# Reading a Tyrosine: A Nanobody on an OsmC Family Protein

What does a binder do with a tyrosine on its target's surface? It offers a broad aromatic ring to cover and a polar hydroxyl to satisfy, so a good partner has to be greasy and polar at once. Such a tyrosine sits at the heart of the site studied here, on an OsmC family protein from Bacteria. Around it lie a patch of lysines, a few small helix residues and an arginine. The binder is a nanobody, which meets the target through three loops, CDR1, CDR2 and CDR3.

Everything said here about structure and binding comes from computer prediction, and none of it has been measured. Numbering is sequential along each chain shown.

The target: MYANNIKLYWTNGFRGKLETENGTLPLGAEQGEFKPYQLLLGSLGSCFYSTFLGIAKKKRLNFSEARMEISGKKRDEVPTTLEHVIIKMTVVNPSKEKDFLHSAELAGEYCSIHRTIALVAKIDLEVNFEYREEKAGD

The starting nanobody: EVQLVESGGGVVQPGGSLRLSCVASRIDYSLFLMAWYRQTPGNQRDWLATINFFGDTYYADSVKGRFTVSRDNAKNTVYLQMNSLRPEDTALYYCRDLVDDYWGQGTLVTVSS

Folding the sequences together gives this model.
């Protein structure tokens, strides 16, 4: 199985775009542009969440929304590869906290980007729960 | 209740091939995250391969390159293609739903002259 059709276009400086059949992302170091580690950690979060959501839906779990914050630390030594990643996920109005914890653990084990990064970095997962009243129209 | 059913086991000579199948008793049951295991008498079940819904596959070192796990979403079926079989591959083979922790009953594979 392949990950194909990813095209990158650049100026003569660090400003460009990533183009796929699904859309375009601006690349660079300025406002509105994405940097390399933002893309790397963003892809980890996206892969993890998609796996987590599939498991949760299969178990018929309910929740209002999820939020995620990811941070990473690079090694102080050359090569300065990724050393440690922390994924912090908050699940709002979970139907069963223990089942969401188990679903997140499985997602970490079977998300392919998570496994890829885990070859070089320690990845810690923190799952928190928040409860609030549902908004009108939900 | 959902039951997982393995099939495709049998007797084969060394160097031969078999394809195992795993289906759920209900066609609408999601095979989101599925694994294959095997067990010899007196031993614990050994993990062989896992496949997720997206088609990502994971293999134990002992079978990498010889076994291939796959899925057919239209038939709601997961397969284990076993090639270059050896006498030490003789075992009872199980599929397992890793989300709900259901096991099948197993299908016997014997590799013998």
């Amino acid at each position: 199985m392949y990950a194909n059709n990813i095209k990158l276009y650049w100026t003569n400086g660090f400003r460009g775009k990533l183009e796929t059949e699904n859309g375009t992302l601006p690349l660079g170091a300025e406002q509105g542009e994405f940097k390399p580690y933002q893309l790397l950690l963003g892809s980890l979060g996206s892969c993890f969440y998609s796996t987590f959501l599939g498991i949760a839906k299969k178990k018929r779990l309910n929740f209002s929304e999820a939020r995620m914050e990811i941070s990473g630390k690079k090694r102080d030594e050359v090569p300065t590869t990724l050393e440690h990643v922390i994924i912090k996920m908050t699940v709002v109005n979970p139907s069963k906290e223990k089942d969401f914890l188990h679903s997140a653990e499985l997602a970490g084990e079977y998300c392919s980007i998570h496994r890829t990064i885990a070859l070089v970095a320690k990845i810690d997962l923190e799952v928190n729960f928040e409860y609030r009243e549902e908004k009108a129209g939900d | 209740e959902v039951q997982l059913v393995e099939s495709g086991g049998g007797v084969v000579q060394p160097g031969g091939s078999l394809r195992l199948s795993c289906v759920a008793s209900r066609i609408d049951y999601s095979l989101f995250l599925m694994a294959w295991y095997r067990q010899t008498p007196g031993n614990q079940r050994d993990w062989l391969a896992t496949i997720n819904f997206f088609g990502d596959t994971y293999y134990a070192d002992s079978v990498k390159g010889r076994f291939t796990v796959s899925r057919d979403n239209a038939k709601n079926t997961v397969y284990l293609q076993m090639n270059s079989l050896r006498p030490e591959d003789t075992a009872l083979y199980y599929c397992r739903d890793l989300v709900d922790d259901y096991w099948g009953q197993g299908t016997l594979v014997t590799v013998s002259s």

The tyrosine is the target's Tyr110. In the starting model, the binder's Leu33, Thr50, Tyr58 and Leu98 all pack against it, while Asn52 and Tyr58 hydrogen-bond to its backbone. Nearby, the binder's Asp56 pairs with the target's Ser112. On the lysine side, the binder's Asp97 and Asp100 form salt bridges with the target's Lys58, and Val99 packs against Ile55, Lys58 and Lys59. From CDR1, Phe32 covers the target's Gly54 and Ile55. This design is the first parent; each trial is compared with the parent of the moment.

## Trial 1: glycine for Phe54, arginine for Tyr58, glycine for Asp100

What happens with glycine in place of Phe54, arginine in place of Tyr58 and glycine in place of Asp100? Predicted affinity is far lower, and the parent stays. In the parent, Phe54 packs on the target's Ser50, Tyr58 covers Tyr110 and Arg115, and Asp100 holds Lys58 by a salt bridge. The model finds no trustworthy placement for the variant, so there are no new contacts to compare. A likely reason is that glycine, having no side chain, can supply neither the ring at 54 nor the charge at 100. The three changes arrive together, so their shares can't be separated.

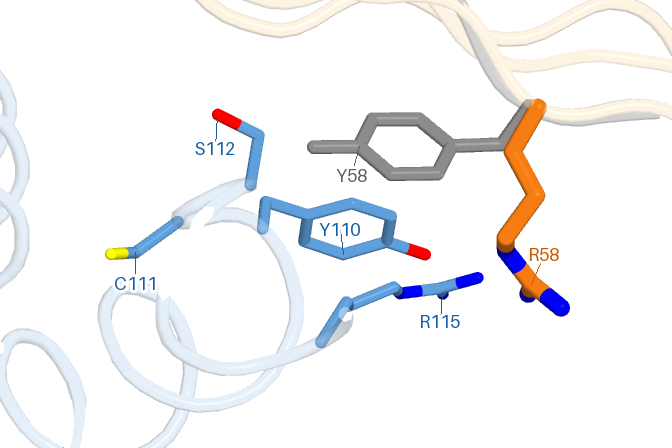
Arginine in place of the binder's Tyr58, laid onto the earlier design's pose, with the old side chain gray, the new one orange and the target's Tyr110, Cys111, Ser112 and Arg115 blue. In every panel, a dashed line is a polar contact in that particular model; the text follows the consensus of the predictions, so the two can differ.

## Trial 2: arginine for Leu98

And if only one residue moves, with arginine in place of Leu98 in CDR3? Predicted affinity is again far lower, and the parent is kept. Leu98 packs on the target's Tyr110, one nonpolar side chain against an aromatic ring. With arginine there, the predicted complex loses its definition. The probable cause is a charged side chain standing where a nonpolar one was needed. Because this change is made alone, the loss belongs to it.

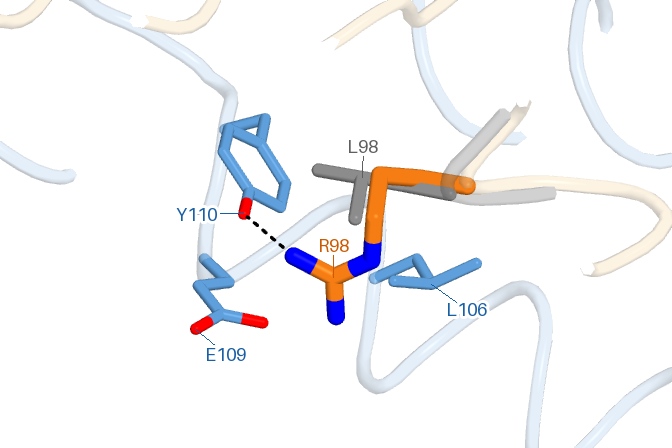
Arginine in place of the binder's Leu98, near the target's Leu106, Glu109 and Tyr110.

## Trial 3: tryptophan for Asp28, phenylalanine for Tyr29, serine for Phe32

Now CDR1 is rewritten: tryptophan in place of Asp28, phenylalanine in place of Tyr29, serine in place of Phe32. Does the loop gain or lose by it? Predicted affinity is higher, and this design becomes the new parent.

Asp28 has no steady partner before the change; Trp28 packs on the target's Lys57, Lys58 and Arg60. Position 29 matters little to the contacts, since Tyr29 only grazes Lys58 and Phe29 has no lasting contact. Ser32 gives up Gly54 and Ile55 and rests on Lys58 instead. The neighbors shift too: Leu31 now packs on Lys57 and Lys58, and Leu33 adds Ile55. The binder's Ser30 loses its backbone hydrogen bond to Lys58, while its Arg26 no longer sits near the like-charged Arg60. The broad ring of Trp28, lying over the long lysine and arginine side chains, may account for much of the gain, but the three changes are not separated here.

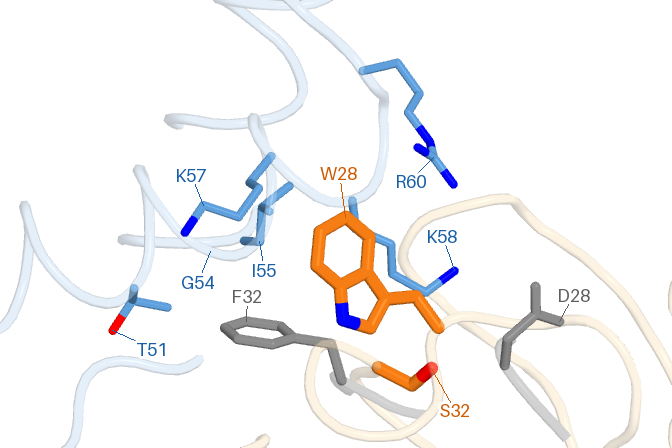
Serine in place of the binder's Phe32 and tryptophan in place of Asp28, with the target's Thr51, Gly54, Ile55, Lys57, Lys58 and Arg60.

## Trial 4: phenylalanine for Leu31, isoleucine for Leu33, lysine for Phe53

Can the new parent take phenylalanine in place of Leu31, isoleucine in place of Leu33 and lysine in place of Phe53? Its predicted affinity is far lower with them, so the changes are dropped. In the parent, Leu31 lies on the target's Lys57 and Lys58, Leu33 touches Ile55 and Tyr110, and Phe53 in CDR2 packs on Thr51 and Gly54. None of these contacts can be followed into the variant, whose pose is too uncertain to read. Lysine at 53 is the sharpest departure in chemistry, putting a charge where a nonpolar ring had been, and may be the main problem. The trial cannot prove it.

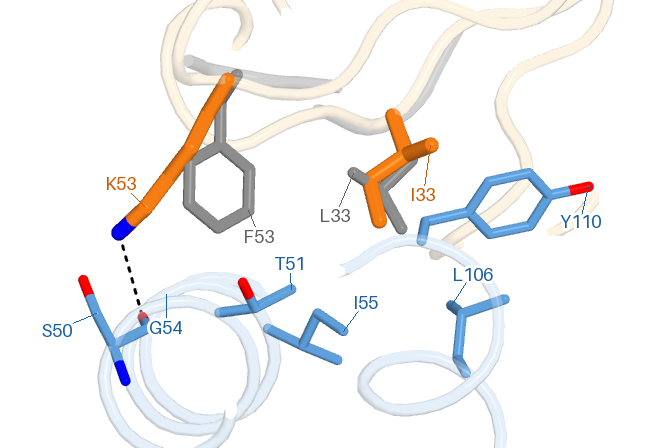
Isoleucine in place of the binder's Leu33 and lysine in place of Phe53, with the target's Ser50, Thr51, Gly54, Ile55, Leu106 and Tyr110.

## Trial 5: valine for Tyr58

What does the binder's own tyrosine contribute? Put valine in place of Tyr58 and see. Predicted affinity is far lower, and the parent stands. Tyr58 hydrogen-bonds to the backbone of the target's Tyr110 and Ser112 and packs on Tyr110 and Arg115. With valine, no dependable pose remains. Valine is small and nonpolar, so it presumably can't replace either the ring or the hydroxyl. This is a single change, which makes Tyr58 itself important in the prediction.

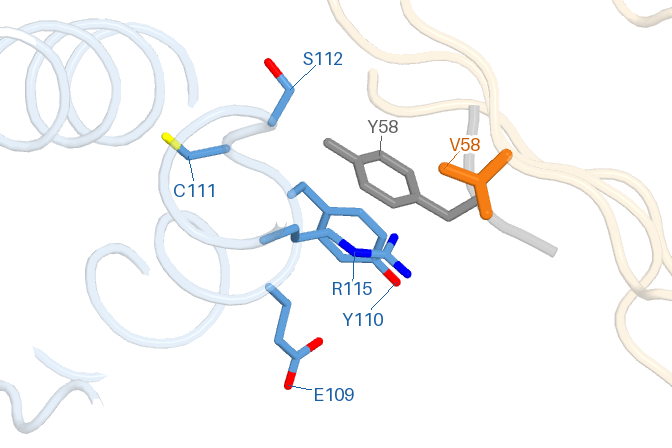
Valine in place of the binder's Tyr58, with the target's Glu109, Tyr110, Cys111, Ser112 and Arg115.

## Trial 6: phenylalanine for Leu31, serine for Phe54, arginine for Tyr58

Suppose phenylalanine stands in place of Leu31, serine in place of Phe54 and arginine in place of Tyr58. Does a longer side chain at 58 serve any better? Not in this company: predicted affinity is far lower, and the parent is unchanged. At risk are Leu31's contacts with the target's two lysines, Phe54's packing on Ser50 and Thr51, and everything Tyr58 does around Tyr110. The model again fails to commit to a binding arrangement. Arginine has length and polarity but no aromatic ring, which probably counts against it, though the other two changes may share the blame.

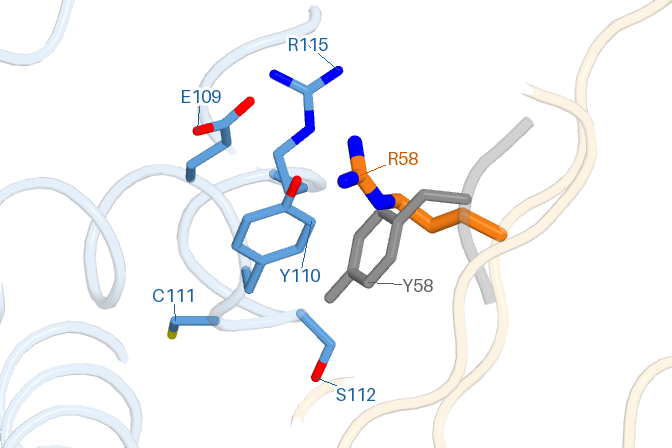
Arginine in place of the binder's Tyr58, with the target's Glu109, Tyr110, Cys111, Ser112 and Arg115.

## Trial 7: aspartate for Trp28, phenylalanine for Ser32, aspartate for Tyr58

What if CDR1 takes back two of its original residues, aspartate in place of Trp28 and phenylalanine in place of Ser32, while aspartate also stands in place of Tyr58? Predicted affinity is far lower, and the parent holds.

This time the model does show contacts. Asp28 only brushes the target's Arg60, and Phe32 returns to Thr51, Gly54 and Ile55. Leu31 lets go of both lysines, Leu33 loses Ile55, and the binder's Arg26 is back beside Arg60. Ser30 does recover its contacts with Lys58. At 58, aspartate forms a salt bridge with Arg115 but gives up Tyr110 and Ser112. One new charge pair apparently doesn't repay the contacts lost across both loops, though how the loss divides among the changes is unknown.

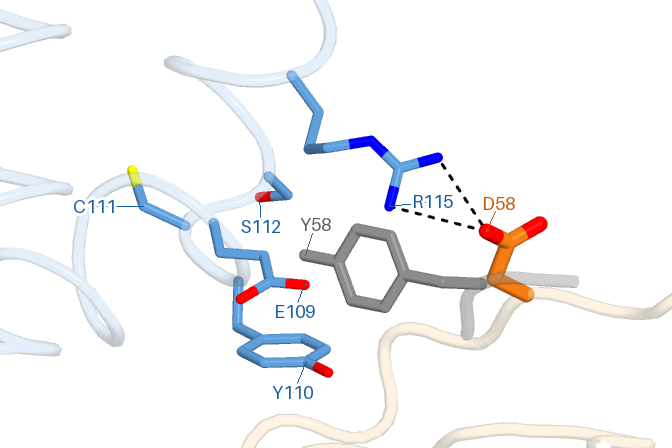
Aspartate in place of the binder's Tyr58, with the target's Glu109, Tyr110, Cys111, Ser112 and Arg115.

## Trial 8: methionine for Phe54, phenylalanine for Asp56, aspartate for Val99

How does the parent respond to methionine in place of Phe54, phenylalanine in place of Asp56 and aspartate in place of Val99? With far lower predicted affinity; the parent remains. Phe54 packs on the target's Ser50 and Thr51, Asp56 hydrogen-bonds to Ser112, and Val99 packs on Ile55, Lys58 and Lys59 while its backbone bonds to Lys59. The variant's pose can't be relied on. Phenylalanine has no polar group to replace Asp56's hydrogen bond, a plausible part of the loss. Which change costs most stays open.

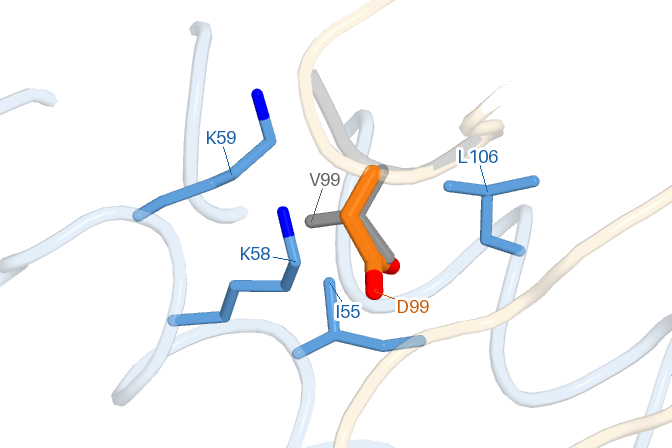
Aspartate in place of the binder's Val99, laid onto the earlier design's pose, with the target's Ile55, Lys58, Lys59 and Leu106.

## Trial 9: isoleucine for Phe53, valine for Leu98, leucine for Asp100

Here all the newcomers are nonpolar: isoleucine in place of Phe53, valine in place of Leu98, leucine in place of Asp100. Is grease enough? Predicted affinity is far lower, and the changes are set aside. Phe53 and Leu98 keep their nonpolar character, with altered shape and size, but Asp100 loses the charge that pairs with the target's Lys58. That lost salt bridge is a reasonable suspect. With no settled pose and three changes at once, it is no more than that.

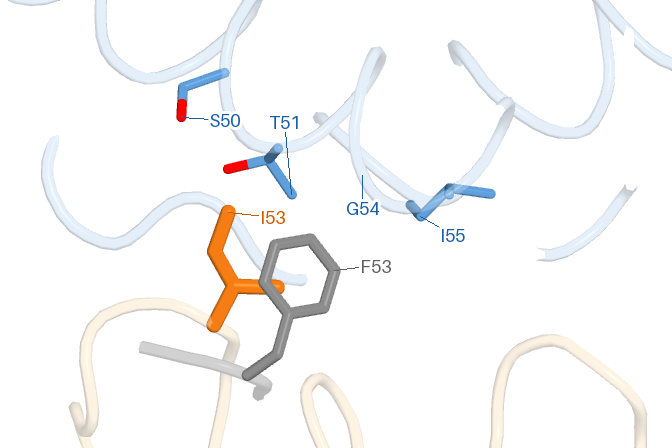
Isoleucine in place of the binder's Phe53, with the target's Ser50, Thr51, Gly54 and Ile55.

## Trial 10: glutamine for Trp28, leucine for Phe53, glutamate for Asp97

Would gentler replacements pass, with glutamine in place of Trp28, leucine in place of Phe53 and glutamate in place of Asp97? Predicted affinity is lower, if not drastically so, and the parent stays. Leu53 touches the same target residues as Phe53, Thr51 and Gly54. Glu97 keeps the salt bridge with Lys58 and packs on it as well. The visible loss is at 28, where glutamine scarcely meets Lys57 and Lys58 and misses Arg60. Without tryptophan's large ring, that corner is probably less well covered, yet the other two changes can't be cleared.

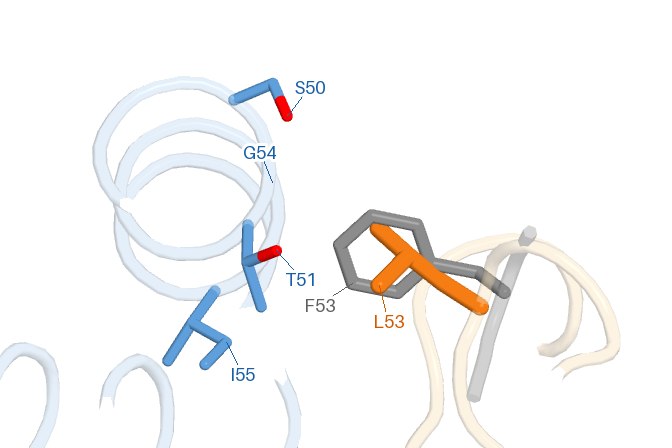
Leucine in place of the binder's Phe53, with the target's Ser50, Thr51, Gly54 and Ile55.

## Trial 11: methionine for Phe53

And methionine in place of Phe53, on its own? Predicted affinity is higher, and the design with Met53 becomes the parent. Yet the contacts read the same before and after: phenylalanine and methionine both pack on the target's Thr51 and Gly54. So the listed contacts don't explain the gain. What can be said is that methionine, like phenylalanine, is nonpolar, and that this position accepts it.

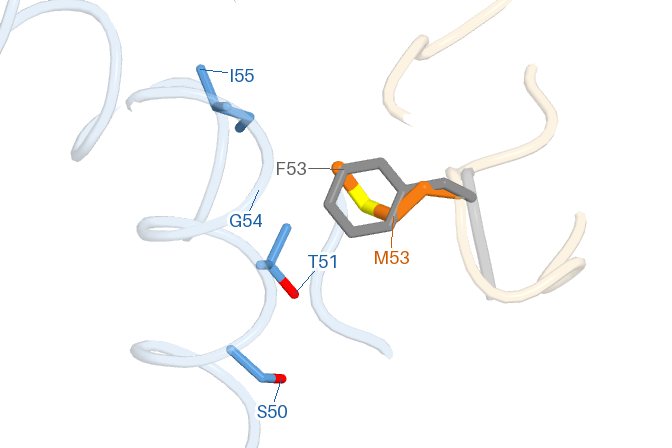
Methionine in place of the binder's Phe53, with the target's Ser50, Thr51, Gly54 and Ile55.

## Trial 12: phenylalanine for Ser32

The starting nanobody carries phenylalanine at 32. What if it returns, alone, in place of Ser32? Predicted affinity is far lower, so Ser32 stays. The serine rests on the target's Lys58; with phenylalanine the model gives no firm pose. Yet the starting design held Phe32 in a readable pose, with Asp28 nearby in the loop rather than Trp28. Perhaps the loop has no room for two bulky rings, so that a small residue at 32 suits a tryptophan at 28.

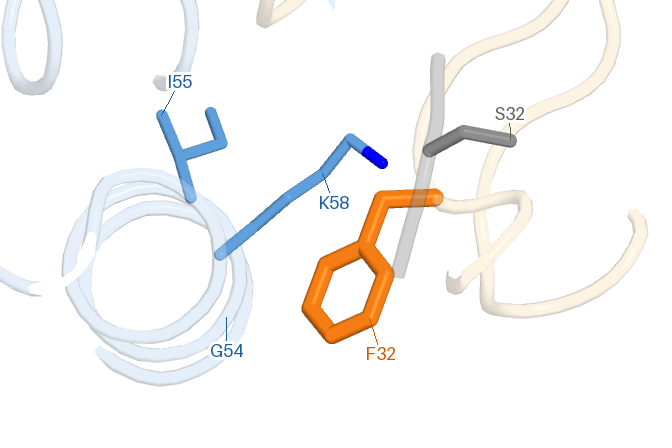
Phenylalanine in place of the binder's Ser32, with the target's Gly54, Ile55 and Lys58.

## Trial 13: arginine for Ser32, asparagine for Thr50, serine for Asp56

What follows from arginine in place of Ser32, asparagine in place of Thr50 and serine in place of Asp56? Far lower predicted affinity, and no new parent. Ser32 sits on the target's Lys58, Thr50 packs on and hydrogen-bonds to Tyr110, and Asp56 does the same with Ser112. The variant yields no pose worth interpreting. Arginine near Lys58 would set positive charge against positive charge, a likely handicap, but the two CDR2 changes may matter equally.

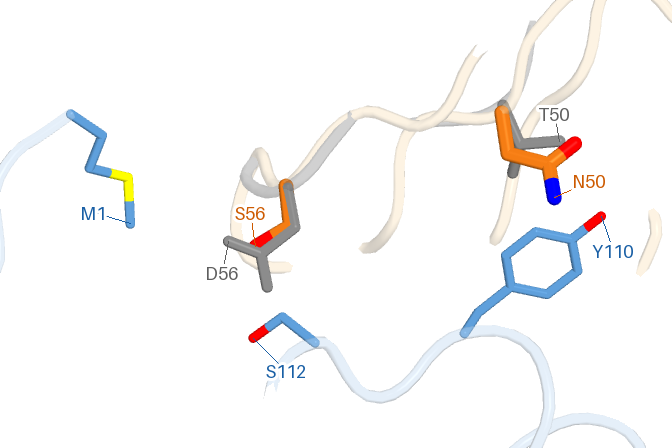
Serine in place of the binder's Asp56 and asparagine in place of Thr50, laid onto the earlier design's pose, with the target's Met1, Tyr110 and Ser112.

## Trial 14: phenylalanine for Thr50, aspartate for Asn52, serine for Asp97

Can the polar contacts be rearranged, with phenylalanine in place of Thr50, aspartate in place of Asn52 and serine in place of Asp97? Predicted affinity is far lower, and the parent is retained. Thr50 and Asn52 both hydrogen-bond to the target's Tyr110, Asn52 to its backbone, and Asp97 forms a salt bridge with Lys58. The modelled complex becomes too vague to trace any of them. Serine carries no charge, so it can't renew the salt bridge, which may be part of the trouble. The trial doesn't rank the three.

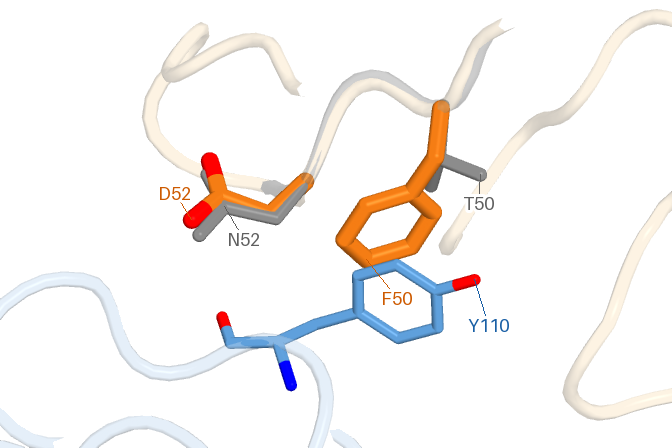
Phenylalanine in place of the binder's Thr50 and aspartate in place of Asn52, laid onto the earlier design's pose, with the target's Tyr110.

## Trial 15: histidine for Tyr58

Histidine has a ring and can hydrogen-bond. Is it close enough in place of Tyr58? Predicted affinity is far lower, and the parent keeps its tyrosine. His58 packs on and hydrogen-bonds to the target's Arg115, but the contacts with Tyr110 and Ser112 are gone. The loss spreads: Trp28 no longer reaches Arg60, Leu33 lets go of Leu106, and Thr50 loses its hydrogen bond to Tyr110. Histidine's smaller ring, without the hydroxyl, seems unable to do tyrosine's double duty.

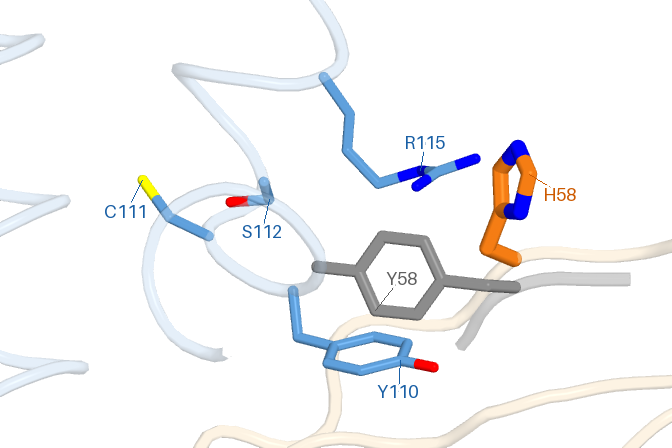
Histidine in place of the binder's Tyr58, with the target's Tyr110, Cys111, Ser112 and Arg115.

## The design that remains

The best design is the parent from the methionine trial. It differs from the start by Trp28, Phe29, Ser32 and Met53, and its predicted affinity is much higher than the starting design's. Confidence in its modelled interface is moderate.

The final nanobody: EVQLVESGGGVVQPGGSLRLSCVASRIWFSLSLMAWYRQTPGNQRDWLATINMFGDTYYADSVKGRFTVSRDNAKNTVYLQMNSLRPEDTALYYCRDLVDDYWGQGTLVTVSS

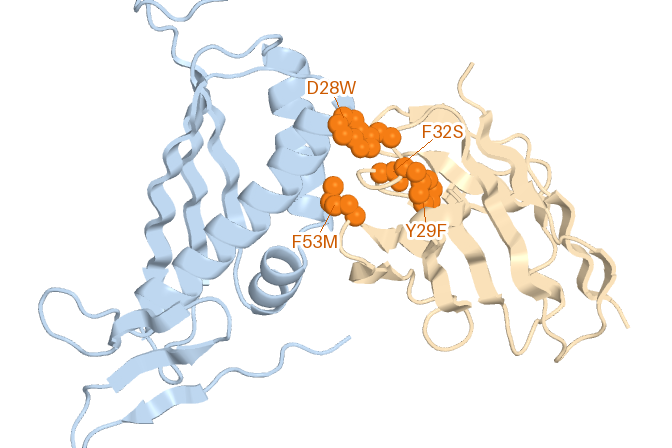
The whole final complex, with the target pale blue, the binder pale orange and the side chains that differ from the start as orange spheres.

## What this target wants from a binder

Which positions carry the interface? The predictions speak most clearly about the binder's Tyr58. Valine and histidine each fail there alone, and arginine and aspartate fail in company. They favor a side chain with both ring and hydroxyl, facing the target's Tyr110, Ser112 and Arg115. Position 98 favors a nonpolar residue against Tyr110; arginine alone is costly, while valine is tested only in a group.

Over the target's Lys57, Lys58 and Arg60, the predictions favor a broad aromatic residue at 28 with a small one at 32. The evidence for serine at 32 is direct once Trp28 is present; the evidence for tryptophan comes only from combined changes. At 53, a nonpolar side chain suits Thr51 and Gly54, with methionine ahead of phenylalanine for reasons the contacts don't show. Lysine there is a poor prospect, though it was never tried alone.

The remaining advice is more tentative, because those positions changed only in groups. It seems prudent to keep acidic residues at 97 and 100 for Lys58, Asp56 for Ser112, Thr50 and Asn52 for Tyr110, Phe54 for Ser50 and Thr51, and Val99 beside Ile55 and the lysines. What should be avoided? Above all, trading Tyr58's contacts for a single new bond to Arg115, and placing a positive charge against Tyr110 at position 98.